A tryptophan, with its broad double ring, sits on one of the strands at this site on a DUF3304 domain-containing protein from Xanthomonas massiliensis. The loops nearby are rich in charged side chains, several of them arginines. The binder is a helical miniprotein of 90 residues. Every structure and binding outcome described here is computed, and none has been measured.

Target sequence: MVDDPDLLVKHGVTITTFNYTDHAINDVVVNGVWTGRVHVYSEGGGAGGLLVPRDRNKQYRVKVEWEVGSHYDLKTNRYQRDKPQLVHHEAIIPIKFPYPKSIHFLAVHFYPDGHVEAEFTDDFAERRVPAPEDFDLGAGSRE

Starting binder: MELDIEEDYPFLYEDYRNIAKGLQRAGGFPEEEAERLARRYLRRIIESFPSEEELERRFDRNDANRYVDGVLEKLPSFSSPEEIARFLSR

Modelled complex:
Amino acid sequence: MVDDPDLLVKHGVTITTFNYTDHAINDVVVNGVWTGRVHVYSEGGGAGGLLVPRDRNKQYRVKVEWEVGSHYDLKTNRYQRDKPQLVHHEAIIPIKFPYPKSIHFLAVHFYPDGHVEAEFTDDFAERRVPAPEDFDLGAGSRE
Amino acid sequence: MELDIEEDYPFLYEDYRNIAKGLQRAGGFPEEEAERLARRYLRRIIESFPSEEELERRFDRNDANRYVDGVLEKLPSFSSPEEIARFLSR
């Protein structure tokens, strides 16, 4: 065991989440910090207060918990009408190493095959996977 | 009888659960209060659209998080039980 609790410092790191899947991702918790739901093919997050490593030369891991929810059908542009099976998931994943010089965000990326990636970033992370062409990013938000 | 999101508006159920859990886990609200606030918020959302179909198609699915964040942002500014009660009654 190489991680020392005294090597972590509180920092105002904001969690950002990216859902690249066709299911809602609900109840996201990162190292005990709740950051909520993220819509299909969308970005979420906003919670702060995560601890960051004091020793920037070590690779640290985070525990991510989430709930896979309703399926979104691109043909109808709607979530499923049937009651979904809400499935809890969790993983302990490495934070992408090496870290940037300045850390302000922890980005958590949810991929269609079910794997999750985490990275510290200085600025708001860029989306890695484009939304499908027939997905209306403005759906559910009209004047 | 109170609004039953799961039965009456199943497409909002996950939004309801997200608000209630966020208020409990991040806001420290008791379960009953968190659920009441979630129902109150979603009732206002439901009433703000002219039809269930427009609501289902147009409701911004990230709004549940924004509501919770707004509540959490205001909690440190409350100085009395009366202020909290007024906030919860809104």
């Amino acid at each position: 065991m190489v991680d020392d609790p005294d090597l972590l410092v509180k920092h105002g790191v904001t969690i950002t989440t990216f859902n690249y899947t066709d299911h809602a991702i609900n109840d996201v918790v990162v190292n005990g910090v709740w950051t909520g739901r993220v819509h299909v093919y969308s970005e979420g997050g906003g919670a702060g207060g995560l601890l960051v490593p004091r020793d920037r030369n070590k690779q640290y891991r985070v525990k991510v918990e989430w709930e896979v929810g309703s399926h979104y059908d691109l043909k109808t542009n709607r979530y499923q009408r049937d009651k979904p099976q809400l499935v809890h998931h969790e993983a302990i994943i490495p934070i992408k190493f090496p870290y940037p010089k300045s850390i302000h965000f922890l980005a958590v990326h949810f991929y269609p095959d079910g794997h999750v990636e985490a990275e510290f970033t200085d600025d708001f992370a860029e989306r890695r996977v484009p939304a499908p062409e027939d997905f209306d990013l403005g759906a559910g938000s009209r004047e | 009888m109170e609004l039953d999101i799961e039965e009456d508006y199943p497409f909002l159920y996950e939004d309801y659960r997200n608000i209630a859990k966020g208020l409990q886990r991040a806001g420290g609200f008791p379960e009953e209060e968190a659920e009441r606030l979630a129902r109150r918020y979603l009732r206002r959302i439901i009433e703000s659209f002219p039809s269930e179909e427009e609501l289902e198609r147009r409701f911004d699915r990230n709004d549940a998080n924004r509501y919770v964040d707004g509540v959490l942002e205001k909690l440190p500014s409350f100085s009395s039980p009366e202020e909290i009660a007024r906030f919860l009654s809104r």

In the starting model, the binder's first helix lies across the target's strands and meets Asn26, Trp34, Glu67 and Ser70. Its third and fourth helices reach the target's Arg37, Arg78 and Arg81. Each variant makes one or two replacements in the binder and is compared with the baseline, the best design so far.

Changing asparagine 62 to glycine and asparagine 65 to isoleucine leaves predicted binding about the same. The binder's Asn62, in a loop, only grazes the target, and glycine makes no lasting contact. Asn65, on the fourth helix, hydrogen bonds to the backbone of the target's Thr35 and Arg37, which isoleucine's hydrocarbon side chain cannot do. The binder shifts, gaining some contacts and losing others, and the baseline stays.

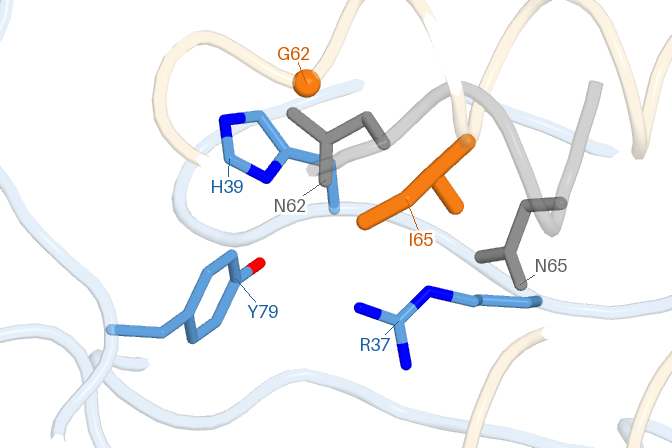
Asparagine 62 to glycine and asparagine 65 to isoleucine near the target's Arg37, His39 and Tyr79, with the old binder laid onto the new pose, old side chains gray, new ones orange and target residues blue. Here and below, any dashes link polar atoms that lie close in one sampled model; some don't hold up in repeat predictions, and the text doesn't count them.

With arginine 17 to proline, predicted binding is far weaker. This first-helix arginine forms a salt bridge with the target's Glu67 and rests against Leu86. The variant has no reliable bound model. Proline lacks the backbone NH that a helix uses for hydrogen bonding, so the damage may extend to the helix itself.

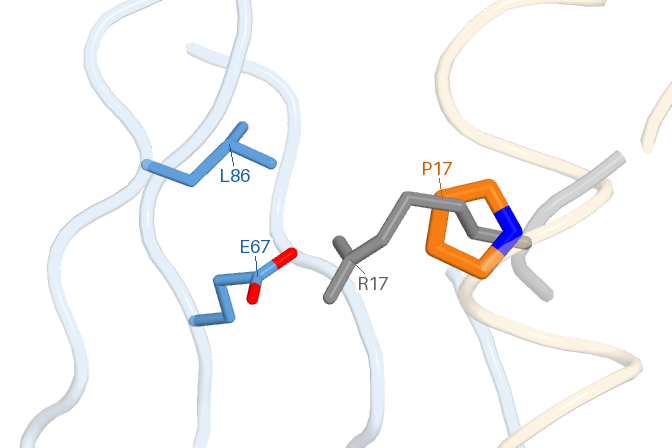
Arginine 17 to proline, with the target's Glu67 and Leu86.

Lysine 21 to arginine scores level with the baseline and is not kept. One helical turn along from Arg17, either side chain forms salt bridges with the target's Asp27 and Glu67. Arginine adds some packing against Asp27, but the two positive charges appear to do the same job.

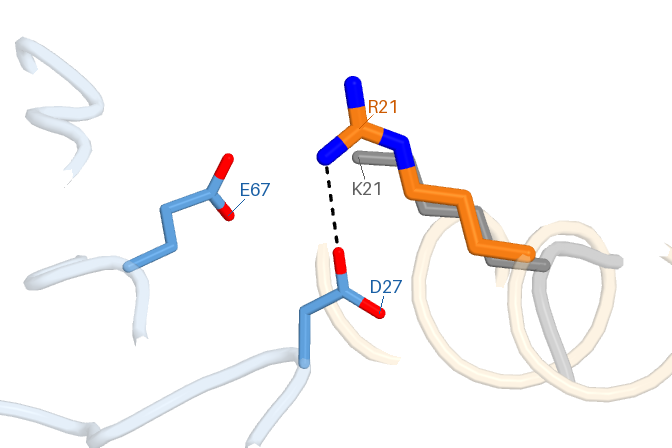
Lysine 21 to arginine, with the target's Asp27 and Glu67.

The variant carrying glutamate 14 to proline is predicted to bind far more weakly. On the first helix, Glu14 hydrogen bonds to the target's Asn26 and to both the side chain and backbone of Ser70, while lying against Gly69 and Leu86. Proline touches only the target's Pro84. Losing that polar network is a likely cause, perhaps along with strain in the helix.

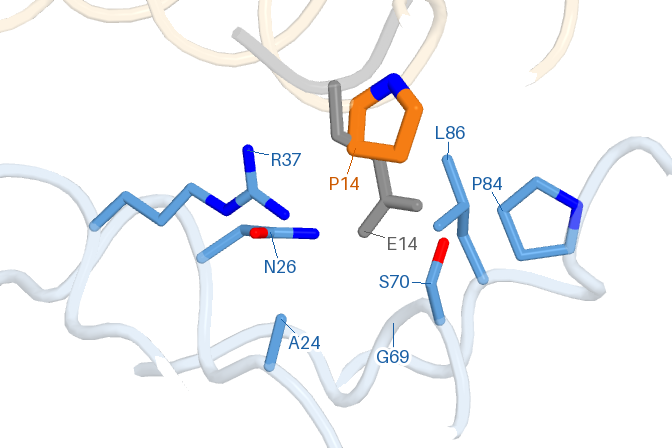
Glutamate 14 to proline, with target residues including Asn26, Ser70 and Pro84.

Predicted affinity hardly moves with glutamate 6 to alanine, and the baseline stands. The replacement removes a salt bridge between a binder loop and the target's Lys83. Charge pairs on flexible loops often contribute little, because water serves both partners nearly as well.

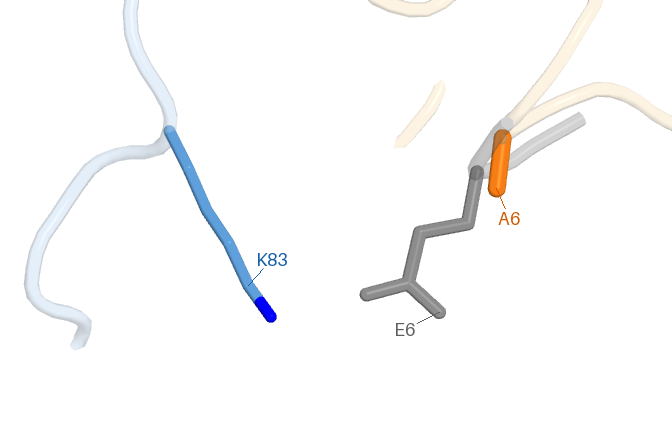
Glutamate 6 to alanine, with the target's Lys83.

Asparagine 18 to tryptophan scores below the baseline. Both side chains fit against the target's Trp34, Gly36 and Arg37 from the first helix, but only asparagine hydrogen bonds to the Arg37 backbone. The binder's Asn65 loses its bond to that backbone too, suggesting that the large ring disturbs its surroundings.

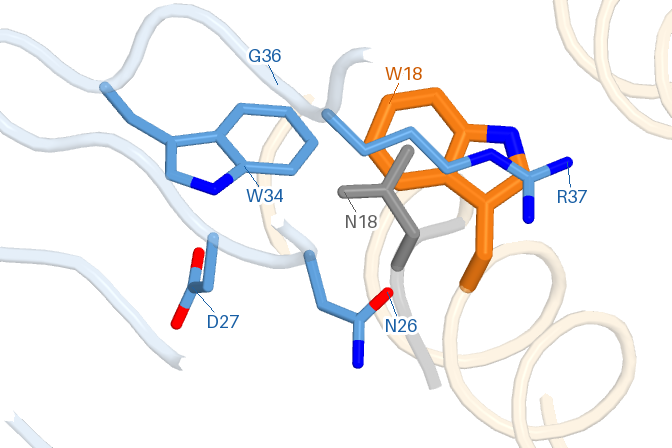
Asparagine 18 to tryptophan, with target residues including Trp34, Gly36 and Arg37.

When glutamate 14 to lysine is paired with aspartate 60 to glutamine, predicted affinity is far lower. No trustworthy pose emerges. Asp60, on the third helix, has no stable target contact in the baseline, so suspicion falls on position 14, where lysine cannot accept hydrogen bonds as glutamate does. The pair does not separate the two effects, however.

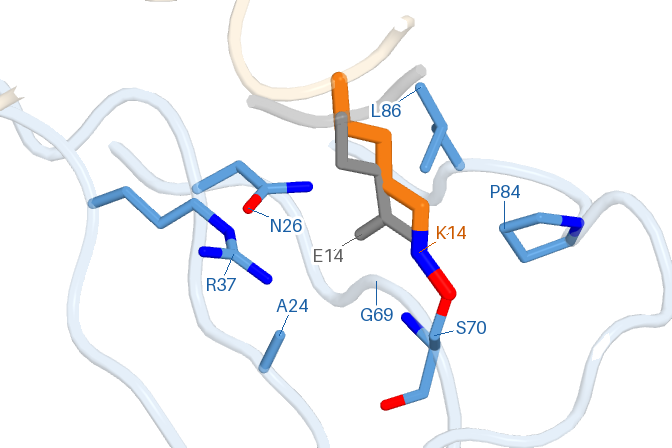
Glutamate 14 to lysine, with target residues including Asn26, Ser70 and Leu86.

Asparagine 62 to glycine, on its own, is predicted to bind more tightly and becomes the baseline. The glycine has no lasting target contact, but the binder settles into a new pose. Its Tyr13 now lies against the target's Lys83 and Leu86, while its Asn18 leaves Trp34, Gly36 and the Arg37 backbone. Glycine allows backbone angles that other residues resist, which may let the loop relax. The earlier pairing with isoleucine at 65 brought no gain, so that replacement apparently cancels the benefit.

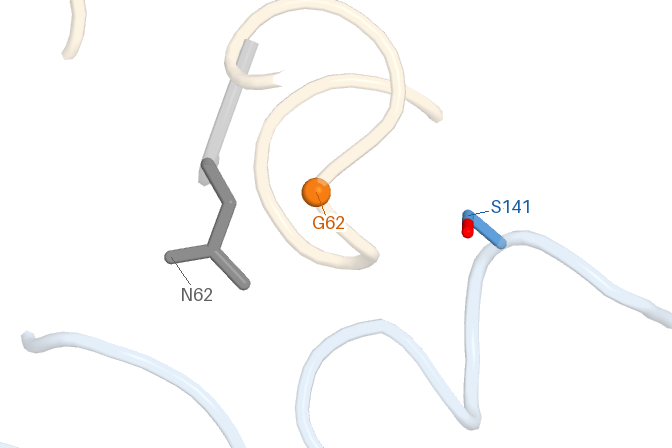
Asparagine 62 to glycine, with the target's Ser141 and the old binder laid onto the new pose.

For leucine 75 to glutamine, predicted binding is weaker. In the new baseline, this fourth-helix leucine sits against the target's Trp34, while glutamine merely brushes the target's Thr14. The pose moves, and the binder's Glu6 and Tyr13 lose their packing against Lys83. A polar amide is probably a poorer neighbor for the tryptophan ring.

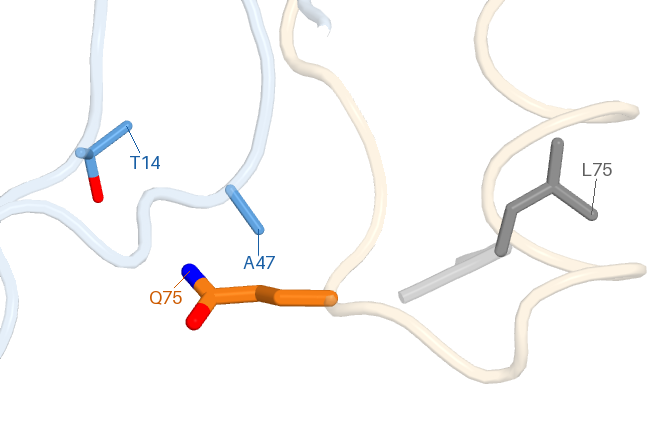
Leucine 75 to glutamine, with the target's Thr14 and Ala47 and the old binder laid onto the new pose.

Aspartate 60 to glutamate makes no real difference to predicted affinity and is not adopted. In the current pose, Asp60 forms a salt bridge with the target's Arg81. The longer glutamate reaches Arg78 as well, but the extra pairing brings no evident reward.

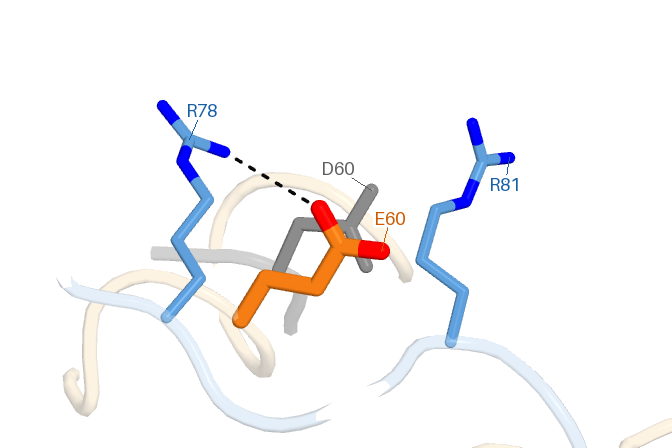
Aspartate 60 to glutamate, with the target's Arg78 and Arg81.

With aspartate 69 to glutamate, predicted affinity is lower. From the fourth helix, both acids form a salt bridge with the target's Arg37 and a hydrogen bond with His39, but only aspartate also packs against that histidine. The shorter side chain seems to fit this spot more snugly.

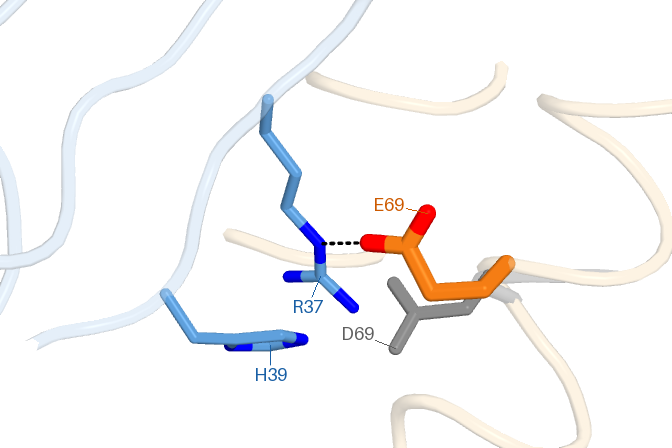
Aspartate 69 to glutamate, with the target's Arg37 and His39.

Together, asparagine 18 to histidine and arginine 61 to glutamine score about even with the baseline, which stays. Asn18 now hydrogen bonds to the target's Asn26, and histidine trades that bond for packing against Trp34 and Gly36 as the pose shifts. At 61, on the third helix, neither side chain engages the target firmly. Gains and losses may simply balance.

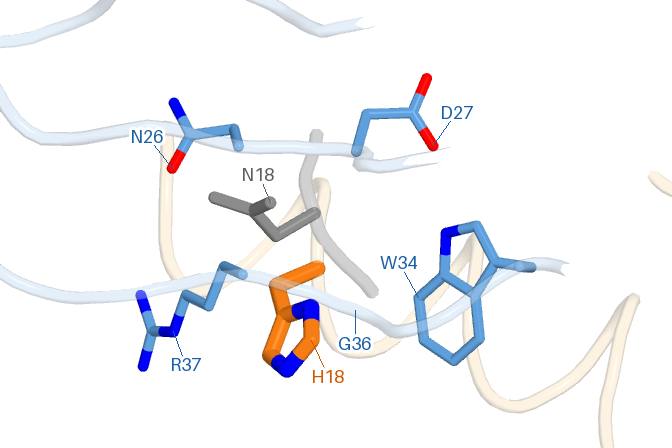
Asparagine 18 to histidine, with target residues including Asn26, Trp34 and Arg37.

Predicted binding is essentially unchanged by arginine 61 to glutamate, so the arginine remains. It has no persistent target contact, and glutamate only skims the target's Gly138 and Gly140. Tolerance of a full charge reversal suggests that little depends on this side chain.

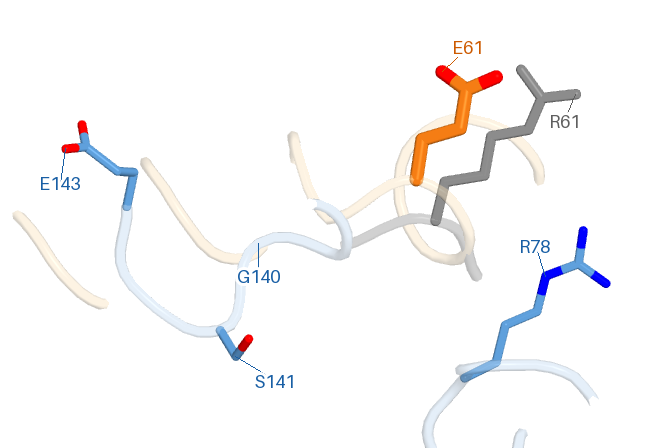
Arginine 61 to glutamate, with target residues including Gly140 and Ser141.

A variant combining glycine 22 to phenylalanine with proline 76 to lysine scores far below the baseline. Phenylalanine reaches from the first helix to press on the target's Trp34, while lysine, on the fourth, gives up most of proline's contact with that ring. The binder's Leu75 also loses Trp34, and its Leu72 loses Arg37. The new bulk may crowd out the existing packing, or lysine may be a poor substitute for proline, and either could be responsible.

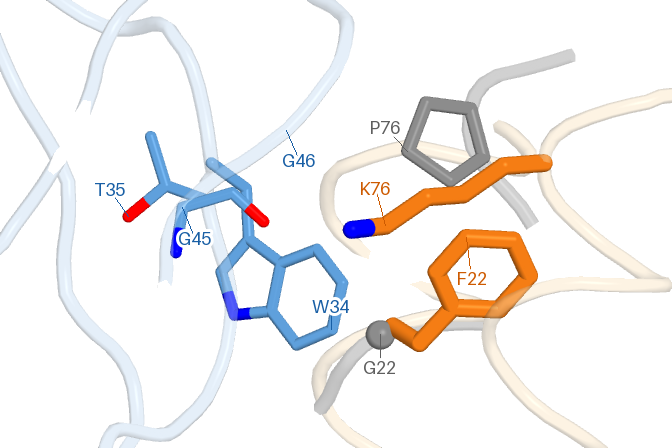
Glycine 22 to phenylalanine and proline 76 to lysine, with target residues including Trp34 and Thr35.

With glutamate 56 to leucine and alanine 64 to valine, predicted binding is far stronger, and both replacements enter the baseline. On the third helix, leucine exchanges a salt bridge with the target's Arg81 for packing against it, plausible chemistry given arginine's hydrocarbon stem and flat end. The binder's Phe11 gains a backbone-to-backbone hydrogen bond with Arg81, and its Asn65 gains a backbone hydrogen bond to Arg37. Position 64, on the fourth helix, has no stable target contact before or after, though valine could act within the binder. Neither replacement can take the credit alone.

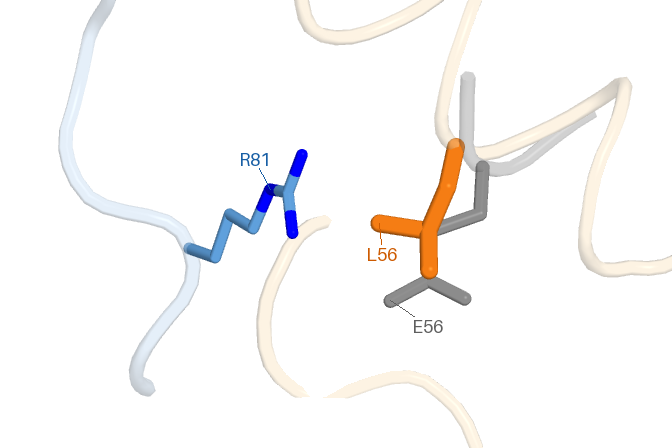
Glutamate 56 to leucine, with the target's Arg81.

Glutamate 14 to aspartate, made alongside leucine 75 to valine, is predicted to bind more weakly. Aspartate keeps the hydrogen bonds to the target's Asn26 and Ser70 and adds a salt bridge with Arg37, but no longer packs against Asn26, Gly69, Pro84 or Leu86. Valine loses what is by now only a light touch on Trp34. Both side chains are shorter, so a looser fit at either position could explain the drop.

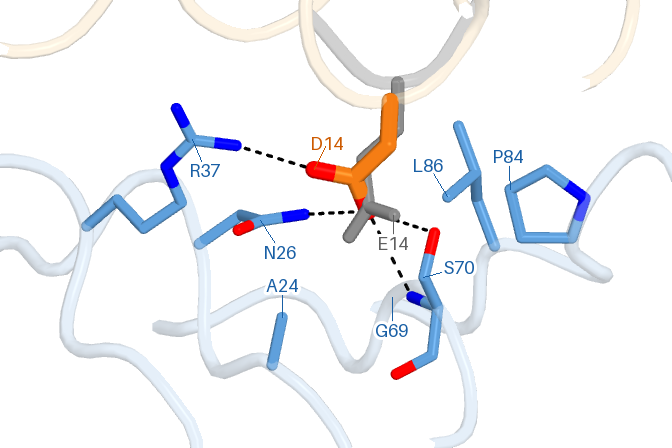
Glutamate 14 to aspartate, with target residues including Asn26, Arg37 and Ser70.

Arginine 61 to leucine scores much like the baseline and is set aside. In this baseline the arginine leans on the target's Ser141. Leucine keeps that contact and adds packing and a backbone hydrogen bond with Gly140. These residues lie near the end of the target chain, which may be too mobile to offer much grip.

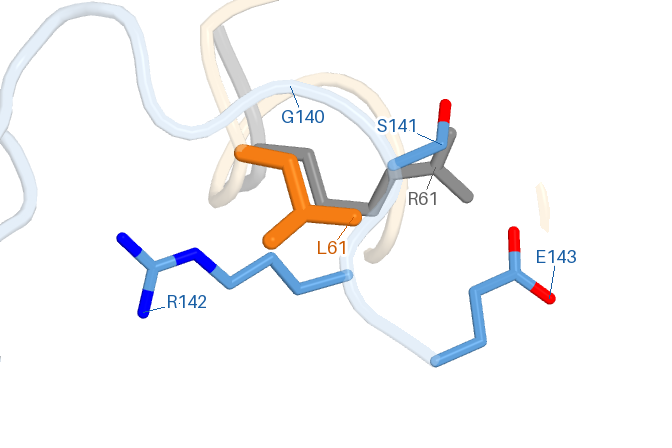
Arginine 61 to leucine, with target residues including Gly140 and Ser141.

With arginine 17 to tyrosine and arginine 61 to serine, predicted affinity holds steady, and neither is kept. Tyrosine loses the salt bridge with the target's Glu67 but still lies against Glu67 and Leu86, while serine scarcely reaches Ser141. The salt bridge therefore looks dispensable, and proline's earlier effect more likely reflects lost packing or a distorted helix.

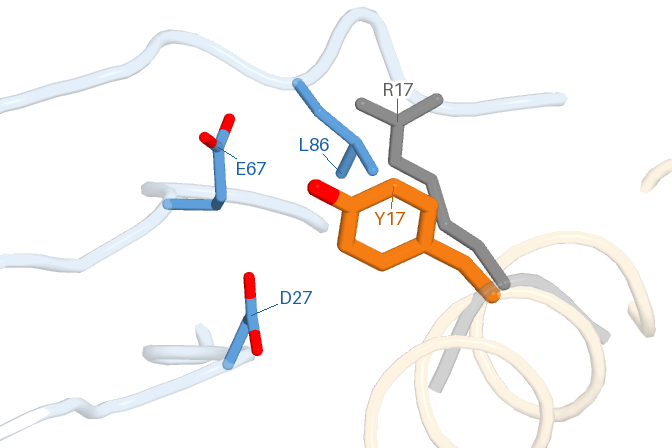
Arginine 17 to tyrosine, with the target's Asp27, Glu67 and Leu86.

The best design overall carries asparagine 62 to glycine, glutamate 56 to leucine and alanine 64 to valine. It is predicted to bind far more tightly than the starting binder, and its interface is modelled with confidence.

Final binder: MELDIEEDYPFLYEDYRNIAKGLQRAGGFPEEEAERLARRYLRRIIESFPSEEELLRRFDRGDVNRYVDGVLEKLPSFSSPEEIARFLSR

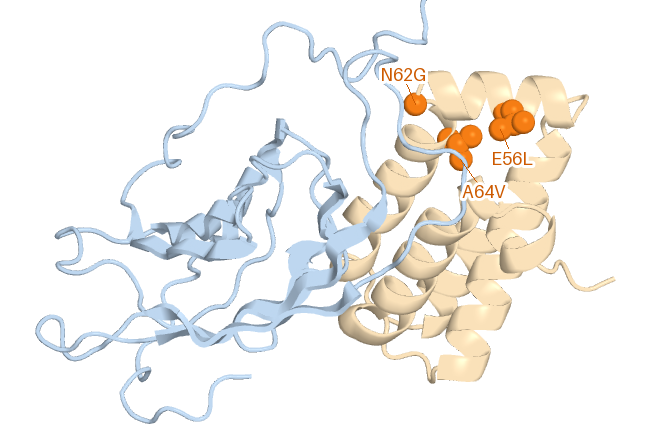
The whole final complex, with the target pale blue, the binder pale orange and side chains that differ from the start shown as orange spheres.

Against this target, the predictions favor an intact first helix with glutamate at 14, long enough to combine hydrogen bonds to the target's Asn26 and Ser70 with packing around Leu86. They favor a sizable side chain at binder position 17 and a modest polar one at 18, and accept either lysine or arginine at 21. On the fourth helix, they favor asparagine at 65 and aspartate at 69 facing the target's Arg37 and His39, with nonpolar Leu72, Leu75 and Pro76 around Trp34. Glycine suits the binder's loop at 62, and leucine at 56, against the target's Arg81, is favored in combination with valine at 64.

The models argue against proline at 14 or 17, tryptophan at 18, a longer acid at 69, glutamine at 75, and phenylalanine at 22 together with lysine at 76. Position 61 accepts widely different side chains, and neither removing the salt bridge at 6 nor adding one at 60 changes much. Despite the site's many charges, the predictions favor close fit and well-placed hydrogen bonds over additional charge pairs.